Interviewer: A tryptophan on a helix, beside a glutamate, marks this site on a rhodanese-like domain-containing protein from a Candidatus Woesearchaeota archaeon. The binder is a nanobody, numbered sequentially rather than by antibody convention.

The target sequence is: MITKINVQEAKDLILKNKSKSDFVILDVRTMEEYNEEHIPSALNIDIRRDDFDEEIAKLNRKKTYLVHCHSGQRSSRAVELMEEWGFTKLYNVVGLLFGH

The starting binder is: QVQLQESGGGLVQAGGSLRLSCAASGRTFNFKTYAWFRQTPGKEREFVAAIVGSGDILLYADSVKGRLTISRGNAKNTVSLQMNVLKPDDTAVYYCAAGDYEGYNFKYYWGQGTQVTVSS

This is the structural model for those sequences.
């Protein structure tokens, strides 16, 4: 199940779940974007790399994933693939997470 | 221009085995990712198994783990699904899918399906 959330909802969820080992923040932006600024503890798997599917396949499908990118387009594509492969607890962040 | 064709479906008694095969054509390079899905009438398509990337990472749905085995075929752009200890609940149309990137978008190419029927 994919739950679409806005930026404020994402920040609230991250805060609520920050010490839980079964909650993963997944940043699907480029490594360069991630290195410039990212949510602490976020895992970076760049959707534009030709090994994105392999890196997603390594993840534990039972965990909860909050998936984000810059504005929501890349993360929307990522959650579609993840749902196809049996990930069941997905949040898709839509909006400018790092904008002011 | 990518075409996938499944084969090996049919009727089998419960407890039996079948081997499905899938061949992709219309492309000059190997697909790195293949998956099997299945669907019964009136239900959503269900993920069965995938073999992912150059590292051959294997994924299985919980309902089939230990009974079904996905593997690459001997020929270029082929994949197989070995189906053992079949149950009536495994009755479905089985679809092969091959994954590739179109620009930055991961995309499946789908076959037409092959029927598997497991009788009690």

How do they meet?

Designer: All structures and binding outcomes here are computed, not measured. The binder's Phe47, Val52 and Leu59 gather around that tryptophan, Trp85, while its Arg45 forms a salt bridge with target Glu84. CDR2 lies along the target helix bearing Asp53, Glu54, Ala57 and Lys58, and CDR3 reaches the target's loop at Arg48.

Interviewer: What happens with K32M+I57T, in CDR1 and CDR2?

Designer: The pair is predicted to be severely damaging. Binder Lys32 only grazes target Asp50, whereas Ile57 rests against the target's Glu54, Ala57 and Lys58. Polar threonine may suit that patch poorly, but the mutant has no reliable docking position, and neither replacement can be singled out.

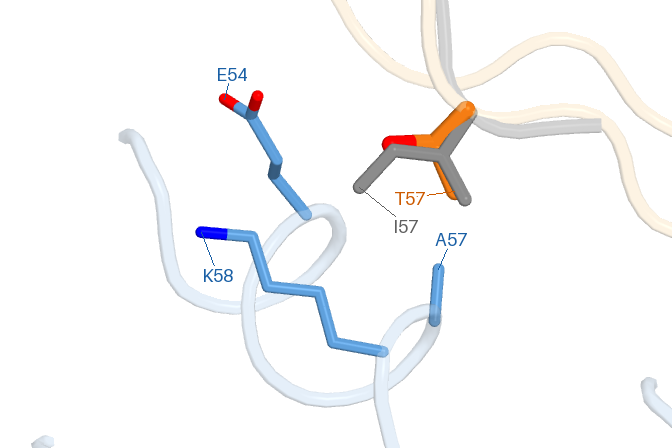
I57T is overlaid on the earlier pose, with the old side chain gray, the new one orange, and target Glu54, Ala57 and Lys58 blue. In every panel, a dashed line is a polar contact in that particular model; the text goes by what most predictions agree on, which may be fewer bonds.

Interviewer: And S54T+G55Q+Y101D, across CDR2 and CDR3?

Designer: Heavy damage is predicted, with no dependable model of the complex. In the parent sequence, Ser54 brushes target Glu54, Gly55 makes a backbone hydrogen bond to it, and Tyr101 hydrogen-bonds to target Phe52 and Asp53. An aspartate might be repelled by the target's nearby Asp50 and Asp53, though the other replacements could matter too.

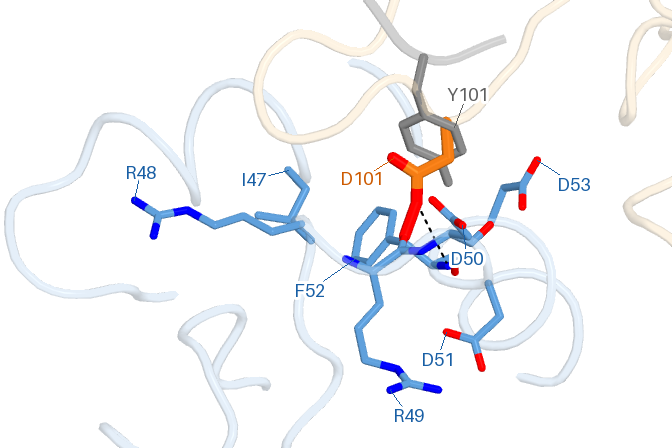
Y101D is shown beside the target stretch from Ile47 to Asp53.

Interviewer: How does I57V+Y108R fare?

Designer: It is predicted to be advantageous and becomes the parent sequence. Valine keeps isoleucine's contacts along the helix. In CDR3, Arg108 trades tyrosine's hydrogen bond to target Trp85 for a salt bridge with Glu84. Binder Tyr104 also gains contact with target Arg74 and Arg77, while Tyr101 loses its hydrogen bonds to target Asp53. The charge pairing plausibly helps, but its effect is not isolated.

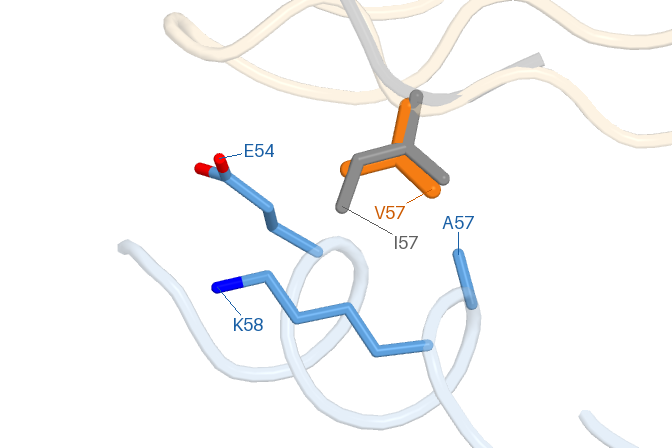
I57V appears with target Glu54, Ala57 and Lys58.

Interviewer: What about G53P alone, in CDR2?

Designer: It is predicted to be very damaging. Binder Gly53 hardly meets target Glu54, yet with proline no convincing complex emerges. Glycine permits backbone angles that proline forbids, so loop shape is a likely cause.

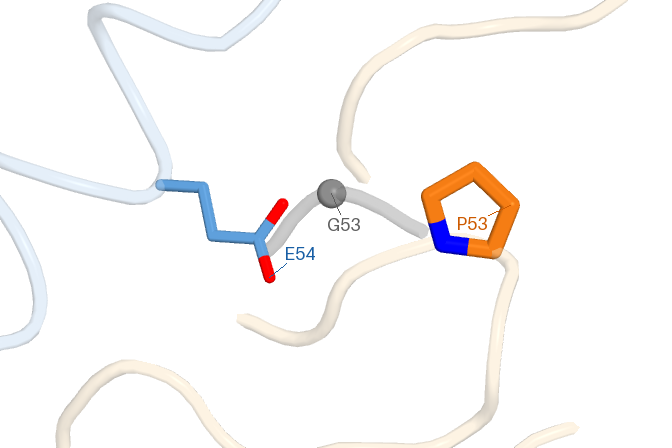
G53P is superimposed on the earlier pose near target Glu54.

Interviewer: What comes of G55R+Y101L+G103S?

Designer: This mutant is predicted to be damaging. Binder Arg55 keeps the backbone hydrogen bond to target Glu54 and adds a salt bridge, but approaches the target's positive Lys58. Leu101 contacts target Ile47 and Phe52, where tyrosine touches Asp53, Leu81 and Trp85. Ser103 loses glycine's faint contacts, and binder Tyr104 leaves target Arg77. A new salt bridge evidently does not guarantee a net gain.

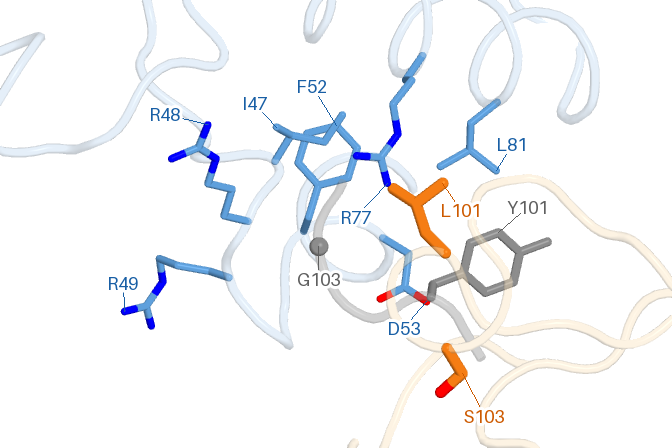
Y101L+G103S is drawn with target residues including Ile47, Arg48, Phe52, Asp53 and Leu81.

Interviewer: And S54V+D100E+Y101K?

Designer: The combination is predicted to be highly advantageous, and all three replacements carry forward. Lys101 exchanges tyrosine's packing for hydrogen bonds to the backbone of target Ile47, Arg48 and Arg49. Its ammonium group suits carbonyl oxygens, which may explain how it fits even beside arginines. Binder Val54 makes a backbone hydrogen bond to target Glu54, and Phe106 gains packing against target Ile47, Phe52 and Leu81. Binder position 100 has no lasting contact before or after. The credit belongs to the set.

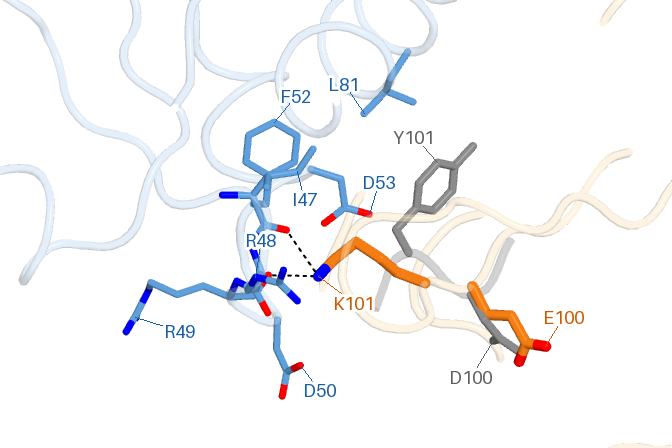
Y101K+D100E is shown with target Ile47, Arg48, Arg49 and surrounding residues.

Interviewer: What does L59F+F106D do, in CDR2 and CDR3?

Designer: The prediction is that it is severely damaging. Phe59 touches the same target residues as leucine: Ala57, Arg61 and Trp85. Asp106 makes a backbone hydrogen bond to target Arg77, but gives up phenylalanine's packing and brings negative charge near target Asp53. Binder Lys101 also loses part of its hold on the loop. A carboxylate in a hydrophobic patch is the likelier culprit, though unproven.

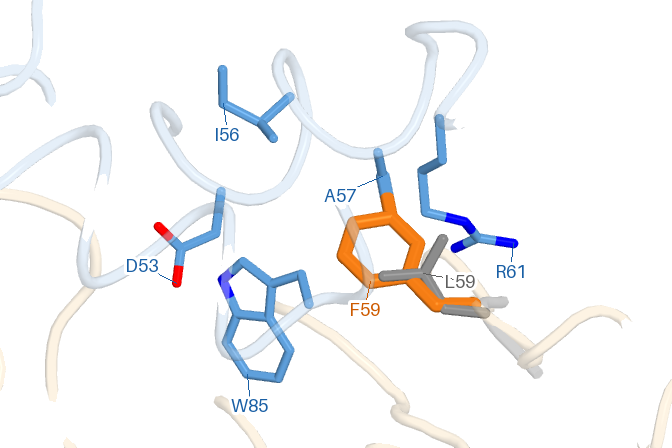
L59F sits among target Asp53, Ile56, Ala57, Arg61 and Trp85.

Interviewer: How about G55V+N105P?

Designer: That is also predicted to be very damaging. In the parent sequence, Gly55 hydrogen-bonds to target Glu54, and Asn105 in CDR3 to target Arg77. The mutant cannot be placed with confidence. Both replacements restrict the backbone, so either loop might be distorted.

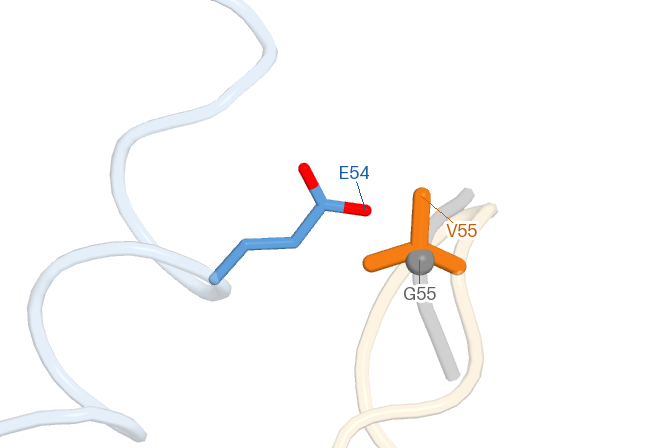
G55V is pictured beside target Glu54.

Interviewer: What is the effect of G53Y?

Designer: Tyrosine here is predicted to be strongly damaging. It finds no stable contact in place of glycine's glancing one. Meanwhile binder Gly55 loses its hydrogen bond to target Glu54, Val52 leaves target Ala57, and Phe37 leaves target Glu84. The added bulk seems to disturb how the binder sits.

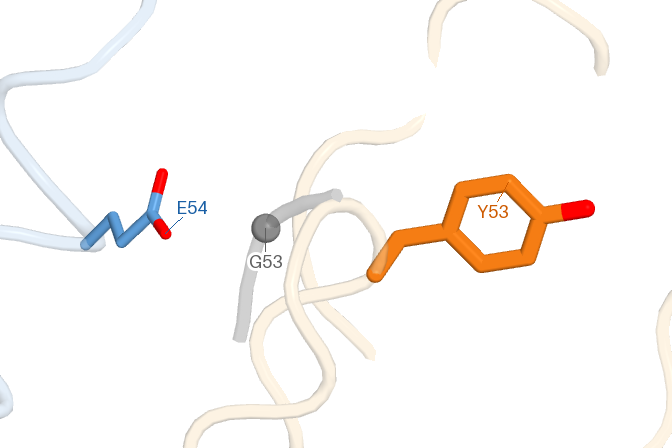
G53Y is displayed with target Glu54.

Interviewer: And Y104H, in CDR3?

Designer: It is predicted to be damaging. Binder Tyr104 lies against target Ile47, Arg48, Arg74 and Arg77 and hydrogen-bonds to Gln73. Histidine loses the Arg48 contact and the hydrogen bond, suggesting that an aromatic ring alone is insufficient.

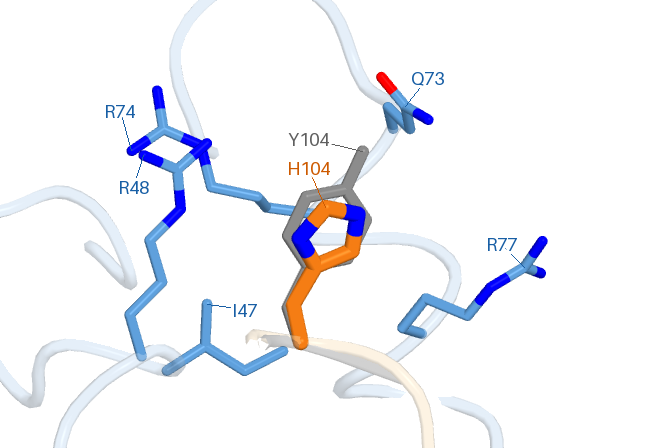
Y104H appears among target Ile47, Arg48, Gln73, Arg74 and Arg77.

Interviewer: Where does K32R+G53W+G103E land?

Designer: It comes out as severely damaging in the prediction, without a trustworthy pose. The original residues, one in each CDR, only skim the target. Tryptophan at binder position 53 fits the earlier trouble there, but this mutant cannot separate the causes.

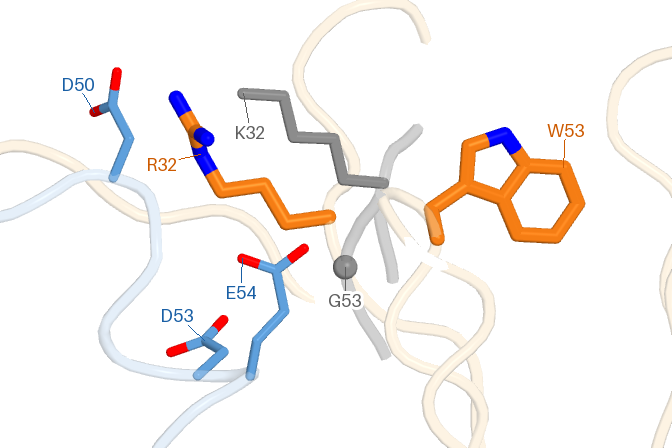
K32R+G53W is shown near target Asp50, Asp53 and Glu54.

Interviewer: What about Y104K?

Designer: Lysine is predicted to be damaging here. Of tyrosine's packing partners it keeps only target Ile47, and its charge sits near target Arg48. Binder Phe106 also loses touch with target Arg77. Lost contacts and repulsion probably both contribute.

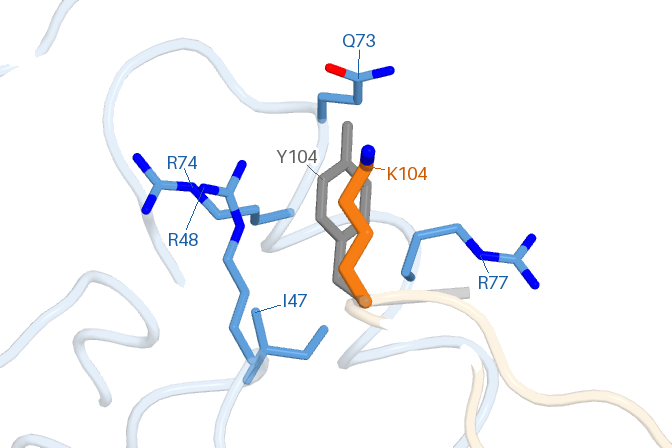
Y104K is drawn with target Ile47, Arg48, Gln73, Arg74 and Arg77.

Interviewer: How does G53S+F106Y compare with the parent sequence?

Designer: It is predicted to be highly damaging. Ser53, like glycine, merely brushes target Glu54, but neighbouring CDR2 contacts disappear, including the Gly55 hydrogen bond. Tyr106 retains target Leu81 while losing Ile47, Phe52 and Arg77. Either a displaced CDR2 or a hydroxyl in a hydrophobic spot could be responsible.

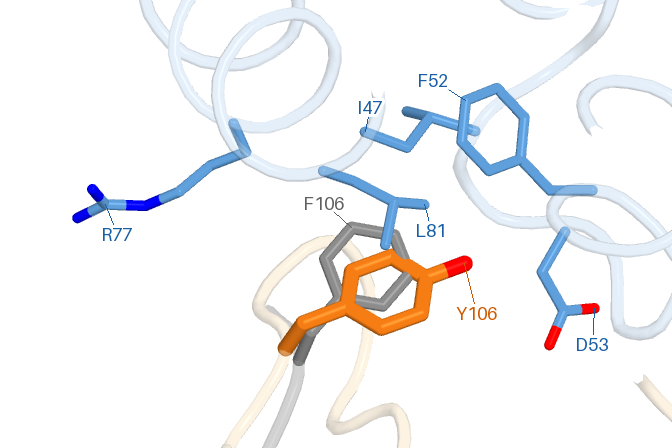
F106Y is shown with target Ile47, Phe52, Asp53, Arg77 and Leu81.

Interviewer: And G55V+V57N+L59F, all in CDR2?

Designer: Severe damage is predicted, and no credible bound arrangement results. In the parent sequence these positions span the target's Glu54, Ala57, Lys58, Arg61 and Trp85. Asparagine makes a packing residue polar while the others add bulk, but there are no new contacts to show which matters.

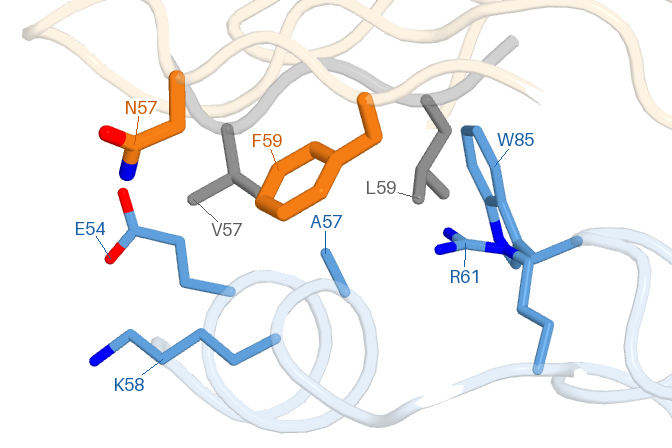
L59F+V57N appears with target Glu54, Ala57, Lys58, Arg61 and Trp85.

Interviewer: What follows from V52P+V57G+Y104E?

Designer: This mutant is predicted to be very damaging, and its placement is uncertain. It removes both binder valines that lean on the target helix around Ala57, along with Tyr104's ring. Glutamate might seem suited to the target's arginines, but its own effect cannot be read here.

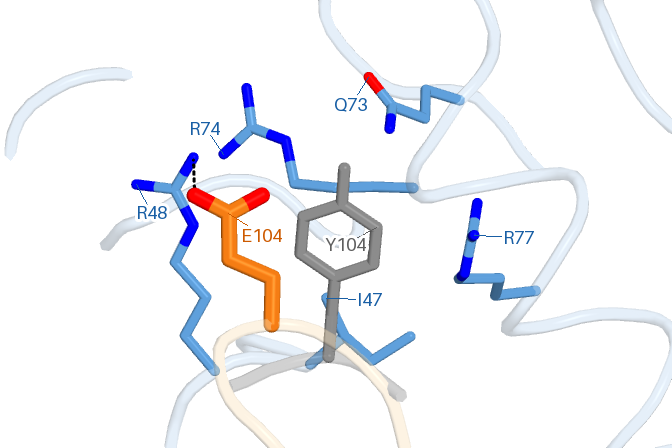
Y104E is pictured with target Ile47, Arg48, Gln73, Arg74 and Arg77.

Interviewer: What does G99Y do, in CDR3?

Designer: It is predicted to be strongly advantageous and joins the parent sequence. Glycine has no persistent target contact, whereas Tyr99 lies against target Leu81, Glu84 and Trp85 and hydrogen-bonds to Glu84 and Trp85. Binder Thr33 also gains contact with that tryptophan, although Phe106 loses target Arg77. The gain belongs to this replacement, probably because the ring fills unused space while its hydroxyl finds polar partners.

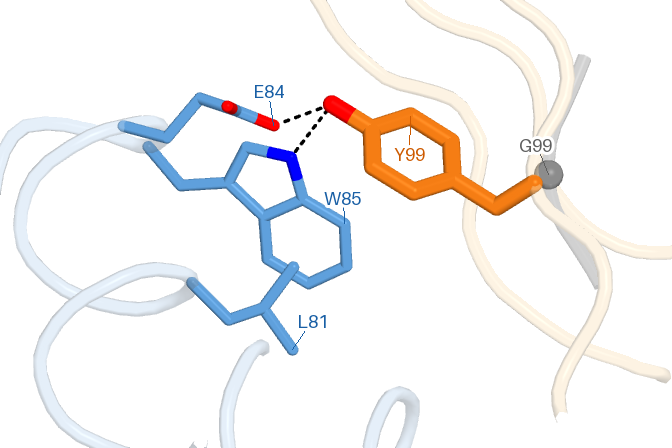
G99Y is shown beside target Leu81, Glu84 and Trp85.

Interviewer: And Y104T?

Designer: It is predicted to be tolerated, with essentially no change, so the parent sequence keeps tyrosine. Threonine still touches target Ile47, Arg48 and Arg74, and hydrogen-bonds to Arg77 instead of Gln73. Binder Phe106 swaps target Ile47 for Asp53. Keeping the Arg48 packing and a hydrogen bond may distinguish threonine from histidine and lysine, although those mutants lack Tyr99.

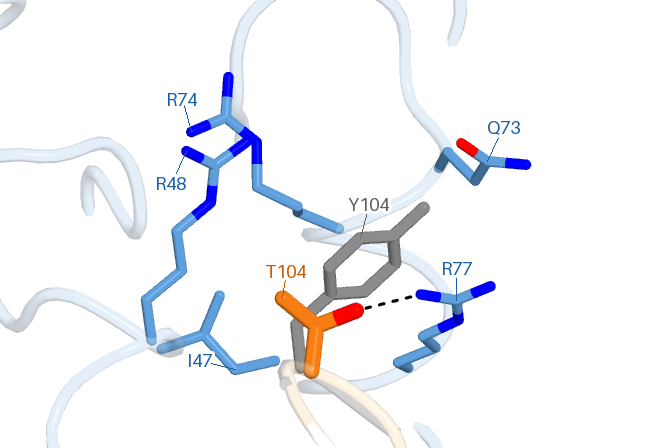
Y104T appears with target Ile47, Arg48, Gln73, Arg74 and Arg77.

Interviewer: Which design is best overall?

Designer: The one carrying S54V+I57V+G99Y+D100E+Y101K+Y108R. It is predicted to be far better than the start, with a confidently modelled interface.

Its sequence is: QVQLQESGGGLVQAGGSLRLSCAASGRTFNFKTYAWFRQTPGKEREFVAAIVGVGDVLLYADSVKGRLTISRGNAKNTVSLQMNVLKPDDTAVYYCAAYEKEGYNFKRYWGQGTQVTVSS

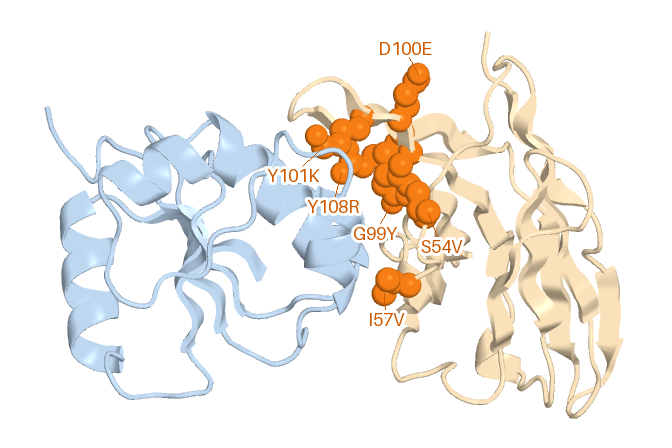
The whole final complex shows the target in pale blue and the binder in pale orange, with side chains that differ from the start as orange spheres.

Interviewer: What does this target want from a binder?

Designer: The predictions favor surrounding target Trp85 with hydrophobic and aromatic side chains: binder Phe47, Val52, Leu59 and Tyr99, the last having the clearest individual support. Next door, target Glu84 takes positive partners, Arg45 and Arg108. Along the target helix at Ala57, compact valines at binder positions 52 and 57 supply the packing.

In CDR3, the favored design offers Lys101 to the target's loop backbone and Phe106 to the hydrophobic patch of target Ile47, Phe52 and Leu81. Binder position 104 appears to want a neutral side chain that both packs and hydrogen-bonds, as tyrosine and threonine do.

The predictions argue against replacing binder Gly53, despite its slight contact, and against histidine or lysine at 104. More tentatively, since the evidence comes from combined replacements, they favor keeping Gly55 and avoiding polar side chains at binder positions 57 and 106.